The target is an iron-binding zinc finger CDGSH type domain-containing protein from Armatimonadota.

Target sequence: MSDTAQVKVTVYDDGPIEIEGAVTLVDENGNVLPSDTGESIFLCRCGASVDKPFCDGSHHDCSFKSKLTA

Starting minibinder: SLDEEFFRRVREVLRRRGPEYYDGLWILARMLRMARRELRERPRARIIFRAGGFSADFVASRDSIAEGIARAFGKKYPDVVEEAMRN

In silico complex, binder last:
Amino acid sequence: MSDTAQVKVTVYDDGPIEIEGAVTLVDENGNVLPSDTGESIFLCRCGASVDKPFCDGSHHDCSFKSKLTA
Amino acid sequence: SLDEEFFRRVREVLRRRGPEYYDGLWILARMLRMARRELRERPRARIIFRAGGFSADFVASRDSIAEGIARAFGKKYPDVVEEAMRN
Repeated sequence: MSDTAQVKVTVYDDGPIEIEGAVTLVDENGNVLPSDTGESIFLCRCGASVDKPFCDGSHHDCSFKSKLTA
Repeated sequence: SLDEEFFRRVREVLRRRGPEYYDGLWILARMLRMARRELRERPRARIIFRAGGFSADFVASRDSIAEGIARAFGKKYPDVVEEAMRN
């Protein structure tokens, strides 16, 4: 049976990872993290967020550079 | 669901405008997450949000929350909100 909830992951140049779709985020102990919006989840790639694992814009403050586009 | 289509259009506009606008994407997502959580517990809530050089402070109900968020978001991204309203 096909999963009706399609998940799309977008990696932004110099920025976060966006997850569109229904996902469950858990920590390493199996505890469910708050991801109860009906909207996309934006995860930190730069490591500087004060709201990890979520993006808070800190990638600008640390001048994070990472290009994935060709 | 009432205004989910509007905010979907806001995100589409942000993506079309390019990298200098994608901060709006995570700002909107965080603000909506907070607002929905607060209004699940009570019929009215004060929405206080500060991140990424953006701030909002307003009182809303489930019926007024979309307008409140759009107004607050429009202070930083007025052209984005205007375009999303037209479409």

All structures and outcomes described here are computed predictions, not measurements.

## Position 2

What happens on mutating the binder's leucine 2 to serine, in its first helix?

The variant scores above the starting design and becomes the incumbent, the base for further mutations. Neither side chain steadily touches the target, so the cause is unclear. Elsewhere, binder Trp26 gains packing against target His60, and binder Arg36 hydrogen-bonds to the target's Asp36 backbone.

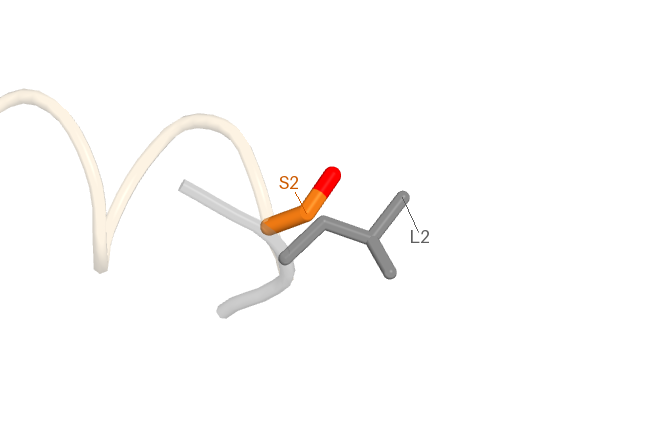
Leucine 2 to serine, with the old side chain gray and the new orange; target residues, blue in close-ups, are too distant to appear. The close-ups each come from a single predicted structure, whose polar contacts are dashed; the discussion ignores those that don't recur across predictions.

## Position 26

How does changing tryptophan 26 to asparagine, in the binder's second helix, fare?

It scores below the incumbent. The broad tryptophan ring lies against target Phe42, Cys55, Asp56, Gly57, His59 and His60. Asparagine keeps Phe42 and hydrogen-bonds to the Cys55 backbone, but the pose shifts. A small amide probably cannot cover this surface.

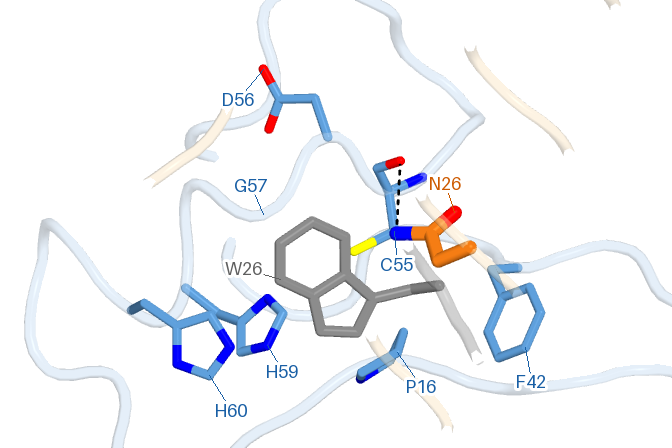
Tryptophan 26 to asparagine, beside target Phe42, Cys55, His59 and His60.

## Positions 11, 25, 37 and 51

What if the binder takes arginine 11 to alanine, leucine 25 to proline, arginine 37 to asparagine and alanine 51 to lysine?

The combination scores far below the incumbent and cannot be placed reliably. Previously, the arginines formed salt bridges with target Glu39, Asp36 and Asp51, the leucine met Tyr12 and Phe42, and the alanine grazed Asp56 and Gly57. Lost charge pairing or a helix disrupted by proline could be responsible.

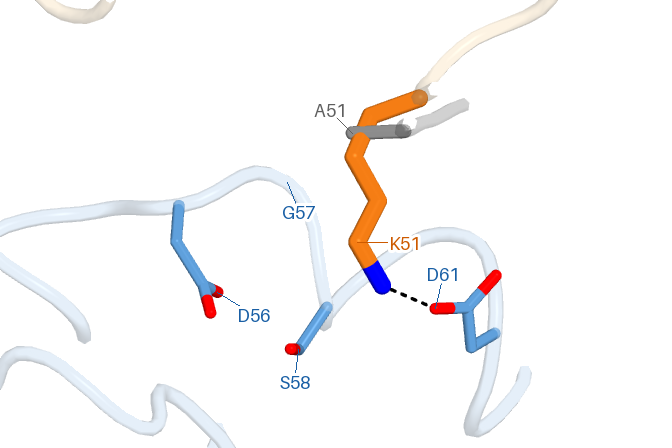
Alanine 51 to lysine, near target Asp56, Gly57, Ser58 and Asp61.

## Position 23

What does mutating aspartate 23 to histidine do in the binder's second helix?

This variant scores far below the incumbent. Aspartate rests against target His60 and hydrogen-bonds to it, whereas histidine yields no dependable pose. A compact carboxylate may partner that ring better than another imidazole.

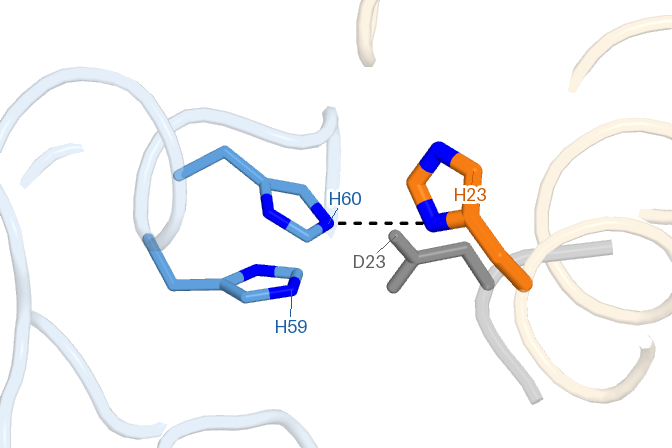
Aspartate 23 to histidine, with target His59 and His60.

## Position 11

How about arginine 11 to tyrosine, in the binder's first helix?

Tyrosine scores above the incumbent and is carried forward. The position trades a salt bridge with target Glu39 for packing against Phe42, while binder Arg8 settles against target Glu39. Covering an aromatic surface plausibly outweighs the lost charge pair.

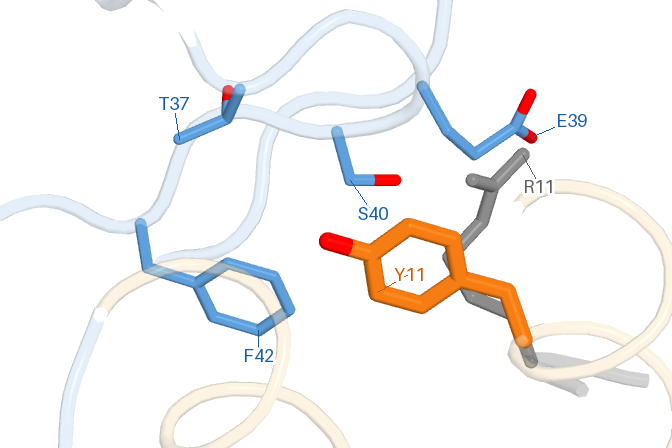
Arginine 11 to tyrosine, near target Thr37, Glu39, Ser40 and Phe42.

## Positions 8, 23, 25 and 32

What follows from changing the binder's arginine 8 to lysine, aspartate 23 to glutamate, leucine 25 to histidine and leucine 32 to histidine?

Together they score far below the incumbent. Binder Glu23 preserves the hydrogen bond to target His60, but binder Lys8, His25 and His32 lose target Glu39, Tyr12 and Thr37, respectively. Polar histidines may replace leucine packing poorly, though no mutation is isolated.

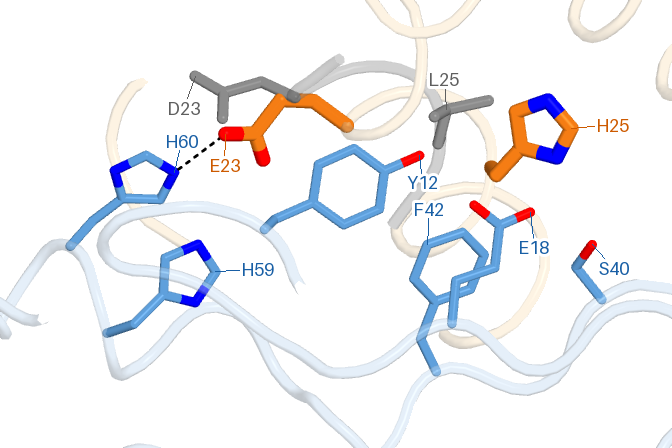
Leucine 25 to histidine and aspartate 23 to glutamate, with target Tyr12, Phe42 and His60.

## Position 44

What is the effect of arginine 44 to glutamate, in the binder's first strand?

The variant scores about level with the incumbent, which stays. Neither residue has a lasting target contact, which probably explains why reversing the charge matters little.

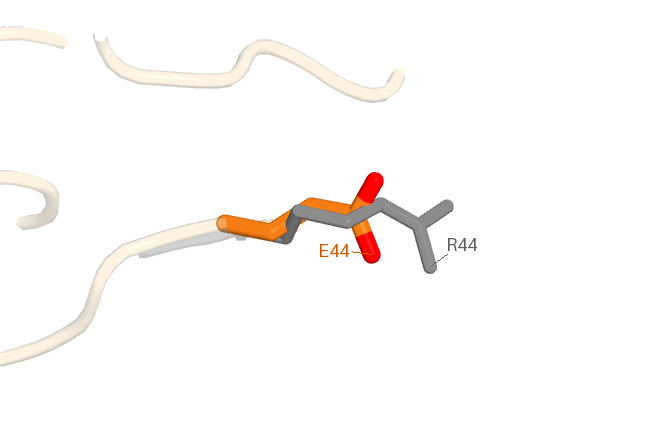
Arginine 44 to glutamate, with no target residue near enough to draw.

## Position 40

And arginine 40 to proline, late in the binder's second helix?

Proline scores far below the incumbent. The salt bridge to target Asp36 disappears, and binder Trp26 loses its hydrogen bond to target His59 and its packing with Pro16 and His60. Proline lacks a backbone amide hydrogen, so it may distort the helix as well as remove a charge.

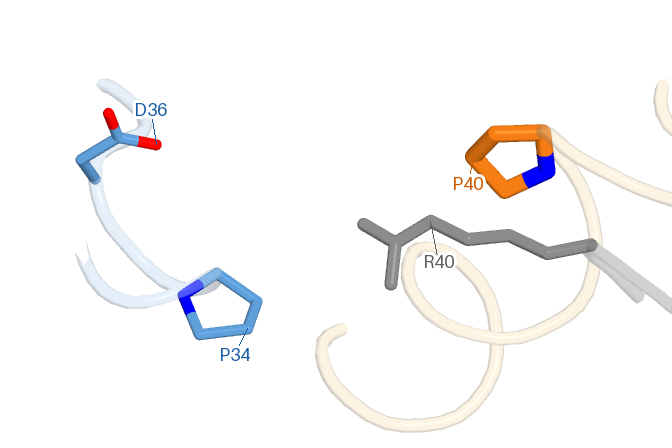
Arginine 40 to proline, beside target Pro34 and Asp36.

## Positions 11, 26, 29 and 40

How does the binder respond to tyrosine 11 to proline, tryptophan 26 to glutamine, alanine 29 to methionine and arginine 40 to lysine?

It scores far below the incumbent, and its placement is uncertain. The original tyrosine, tryptophan and alanine all touch target Phe42, while the arginine pairs with Asp36. Disturbing the cluster around Phe42 is a plausible cause, but the individual effects cannot be separated.

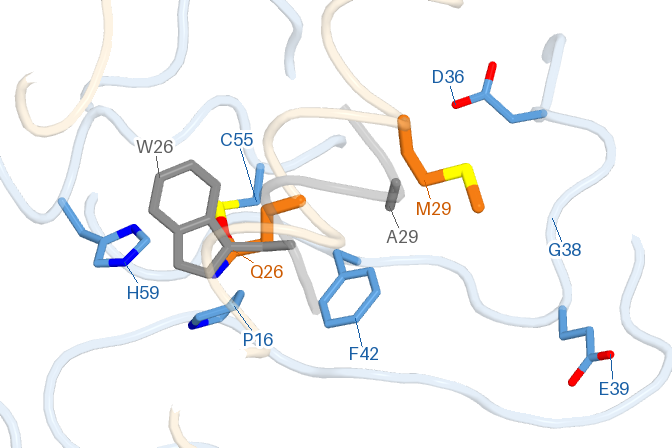
Tryptophan 26 to glutamine and alanine 29 to methionine, near target Pro16, Asp36, Phe42 and His59.

## Positions 32, 41, 61 and 68

What comes of changing the binder's leucine 32 to methionine, glutamate 41 to threonine, serine 61 to threonine and glycine 68 to alanine?

This set scores above the incumbent, and all four mutations are kept. Methionine touches target Thr37 as leucine does, and the other positions make no steady contact, so the interface offers no clear explanation. Threonine in a strand and alanine in a helix might stabilize the fold.

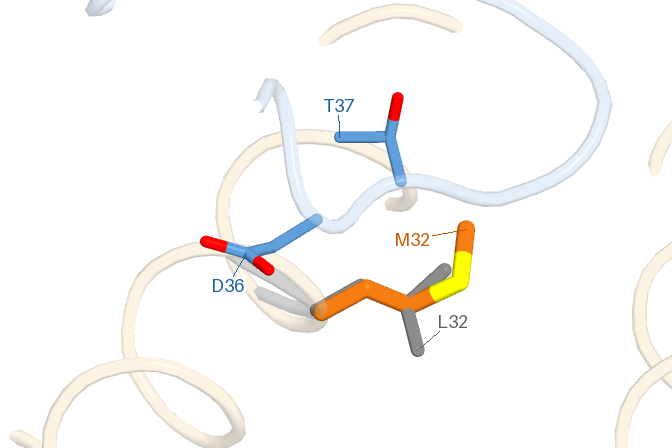
Leucine 32 to methionine, with target Asp36 and Thr37.

## Position 33

Where does arginine 33 to glutamate, in the second helix, leave the binder?

It scores far below the incumbent, with no trustworthy pose. Arginine forms salt bridges with target Asp36 and Asp51, hydrogen-bonds to the Pro34 and Ser35 backbone, and leans on Phe54. Glutamate cannot donate those bonds and is probably repelled by the aspartates.

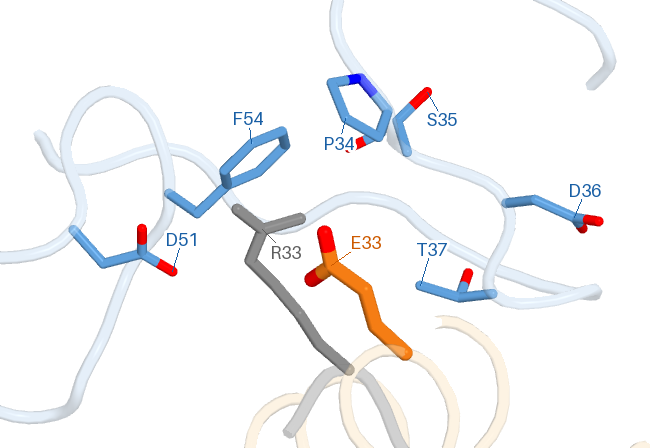
Arginine 33 to glutamate, among target Pro34, Ser35, Asp36, Asp51 and Phe54.

## Position 26 again

What about the binder's tryptophan 26 to arginine?

The result scores far below the incumbent. Tryptophan spans target Pro16, Phe42, Cys55, Gly57 and His60 and hydrogen-bonds to His59, while arginine gives no reliable complex. As with asparagine, the missing aromatic face is a likely reason.

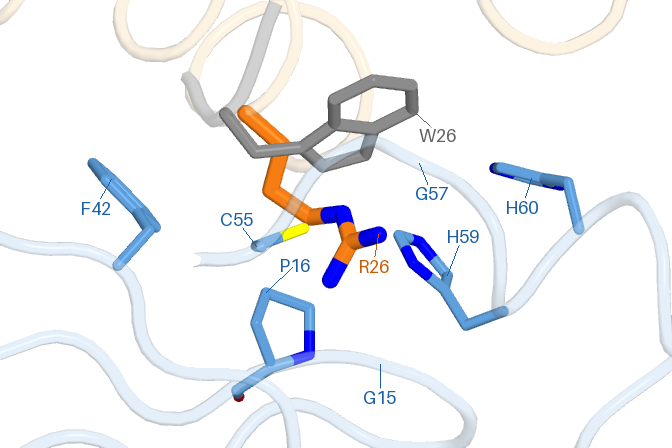
Tryptophan 26 to arginine, overlaid on the earlier pose, with target Pro16, Phe42, His59 and His60.

## Positions 15, 22, 25 and 33

How do the binder mutations arginine 15 to alanine, tyrosine 22 to phenylalanine, leucine 25 to methionine and arginine 33 to proline fare together?

They score far below the incumbent and leave the pose unresolved. In the incumbent, Arg15 pairs with target Glu18 and Glu20, Arg33 pairs with target Asp36 and Asp51, and the tyrosine and leucine meet target Tyr12. Removing both charges and adding a mid-helix proline may matter more than the two conservative changes.

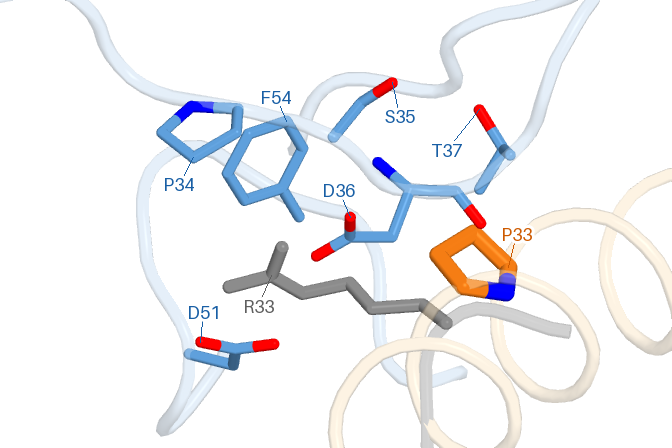
Arginine 33 to proline, overlaid on the earlier pose, near target Asp36, Asp51 and Phe54.

## Positions 12, 25, 29 and 45

What if the binder combines glutamate 12 to lysine, leucine 25 to methionine, alanine 29 to serine and alanine 45 to valine?

The variant scores far below the incumbent. Positions 12 and 45 remain off the interface, and Met25 retains target Tyr12 and Phe42, but Ser29 loses target Thr37. Binder Arg30 and Arg33 also lose salt bridges to target Asp51 and Asp36, respectively, suggesting the second helix sits less well.

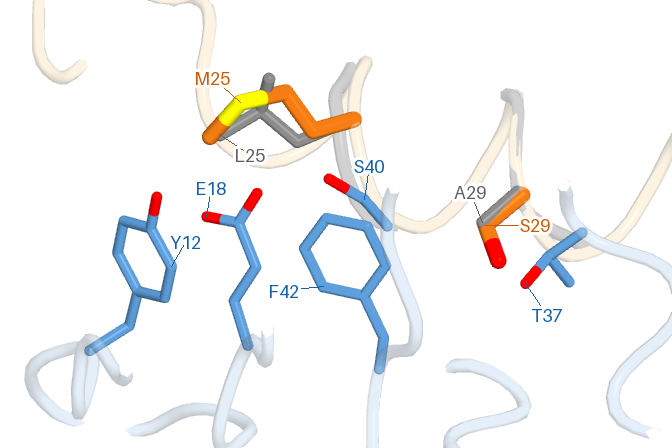
Leucine 25 to methionine and alanine 29 to serine, with target Tyr12, Thr37 and Phe42.

## Positions 28, 32, 44 and 60

What results from the binder's leucine 28 to phenylalanine, methionine 32 to arginine, arginine 44 to glutamate and alanine 60 to valine?

This combination scores far below the incumbent. Position 32 exchanges packing against target Thr37 for a salt bridge with Glu39, and binder Tyr11 leaves target Phe42. The other mutated sites have no stable target contact. Lost packing or crowding within the binder could contribute.

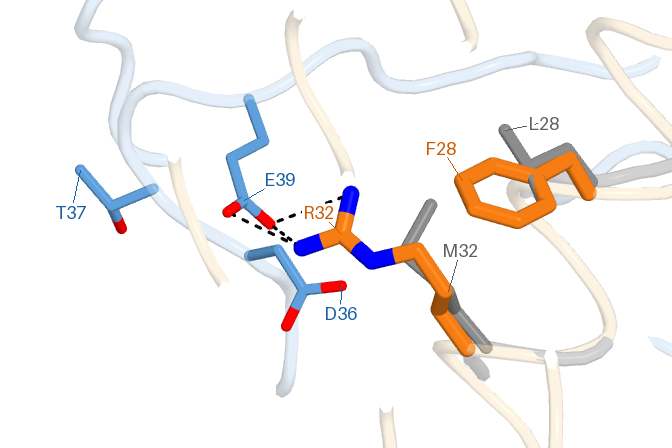
Methionine 32 to arginine and leucine 28 to phenylalanine, near target Asp36, Thr37 and Glu39.

## Position 29

How does alanine 29 to leucine play out in the binder's second helix?

Leucine scores far below the incumbent. It keeps target Phe42 but meets Asp36 and Ser40 instead of Thr37. Binder Tyr11 and Leu25 lose target Phe42 and Tyr12, respectively, so the added bulk seems to displace its neighbours.

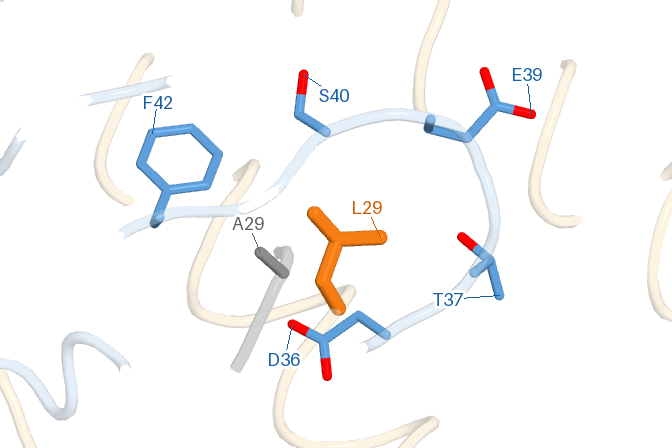
Alanine 29 to leucine, among target Asp36, Thr37, Ser40 and Phe42.

## The resulting design

The best design scores far above the start. It carries leucine 2 to serine, arginine 11 to tyrosine, leucine 32 to methionine, glutamate 41 to threonine, serine 61 to threonine and glycine 68 to alanine.

Final sequence: SSDEEFFRRVYEVLRRRGPEYYDGLWILARMMRMARRELRTRPRARIIFRAGGFSADFVATRDSIAEAIARAFGKKYPDVVEEAMRN

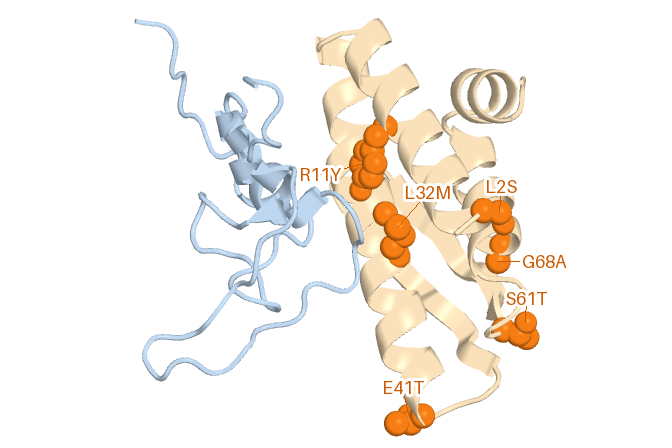
The final complex, with the target pale blue, the binder pale orange and side chains that differ from the start as orange spheres.

What does this target want from a binder?

The predictions favor aromatic and nonpolar packing around target Phe42, supplied by binder Trp26, Tyr11, Leu25 and a small Ala29. Alongside, they favor binder Asp23 facing target His60 and a nonpolar residue at 32 against target Thr37.

They also favor positive charge opposite the target's acids: binder Arg33 and Arg40 at target Asp36, and binder Arg30, Arg33 and Arg37 at target Asp51. Binder Arg8 pairs with target Glu39, and Arg15 with target Glu18 and Glu20. Of these arginines, only 33 and 40 are tested alone.

The predictions argue against replacing the binder's Trp26, adding bulk at 29, putting histidine at 23 or an acid at 33, and introducing proline into the contacting helices.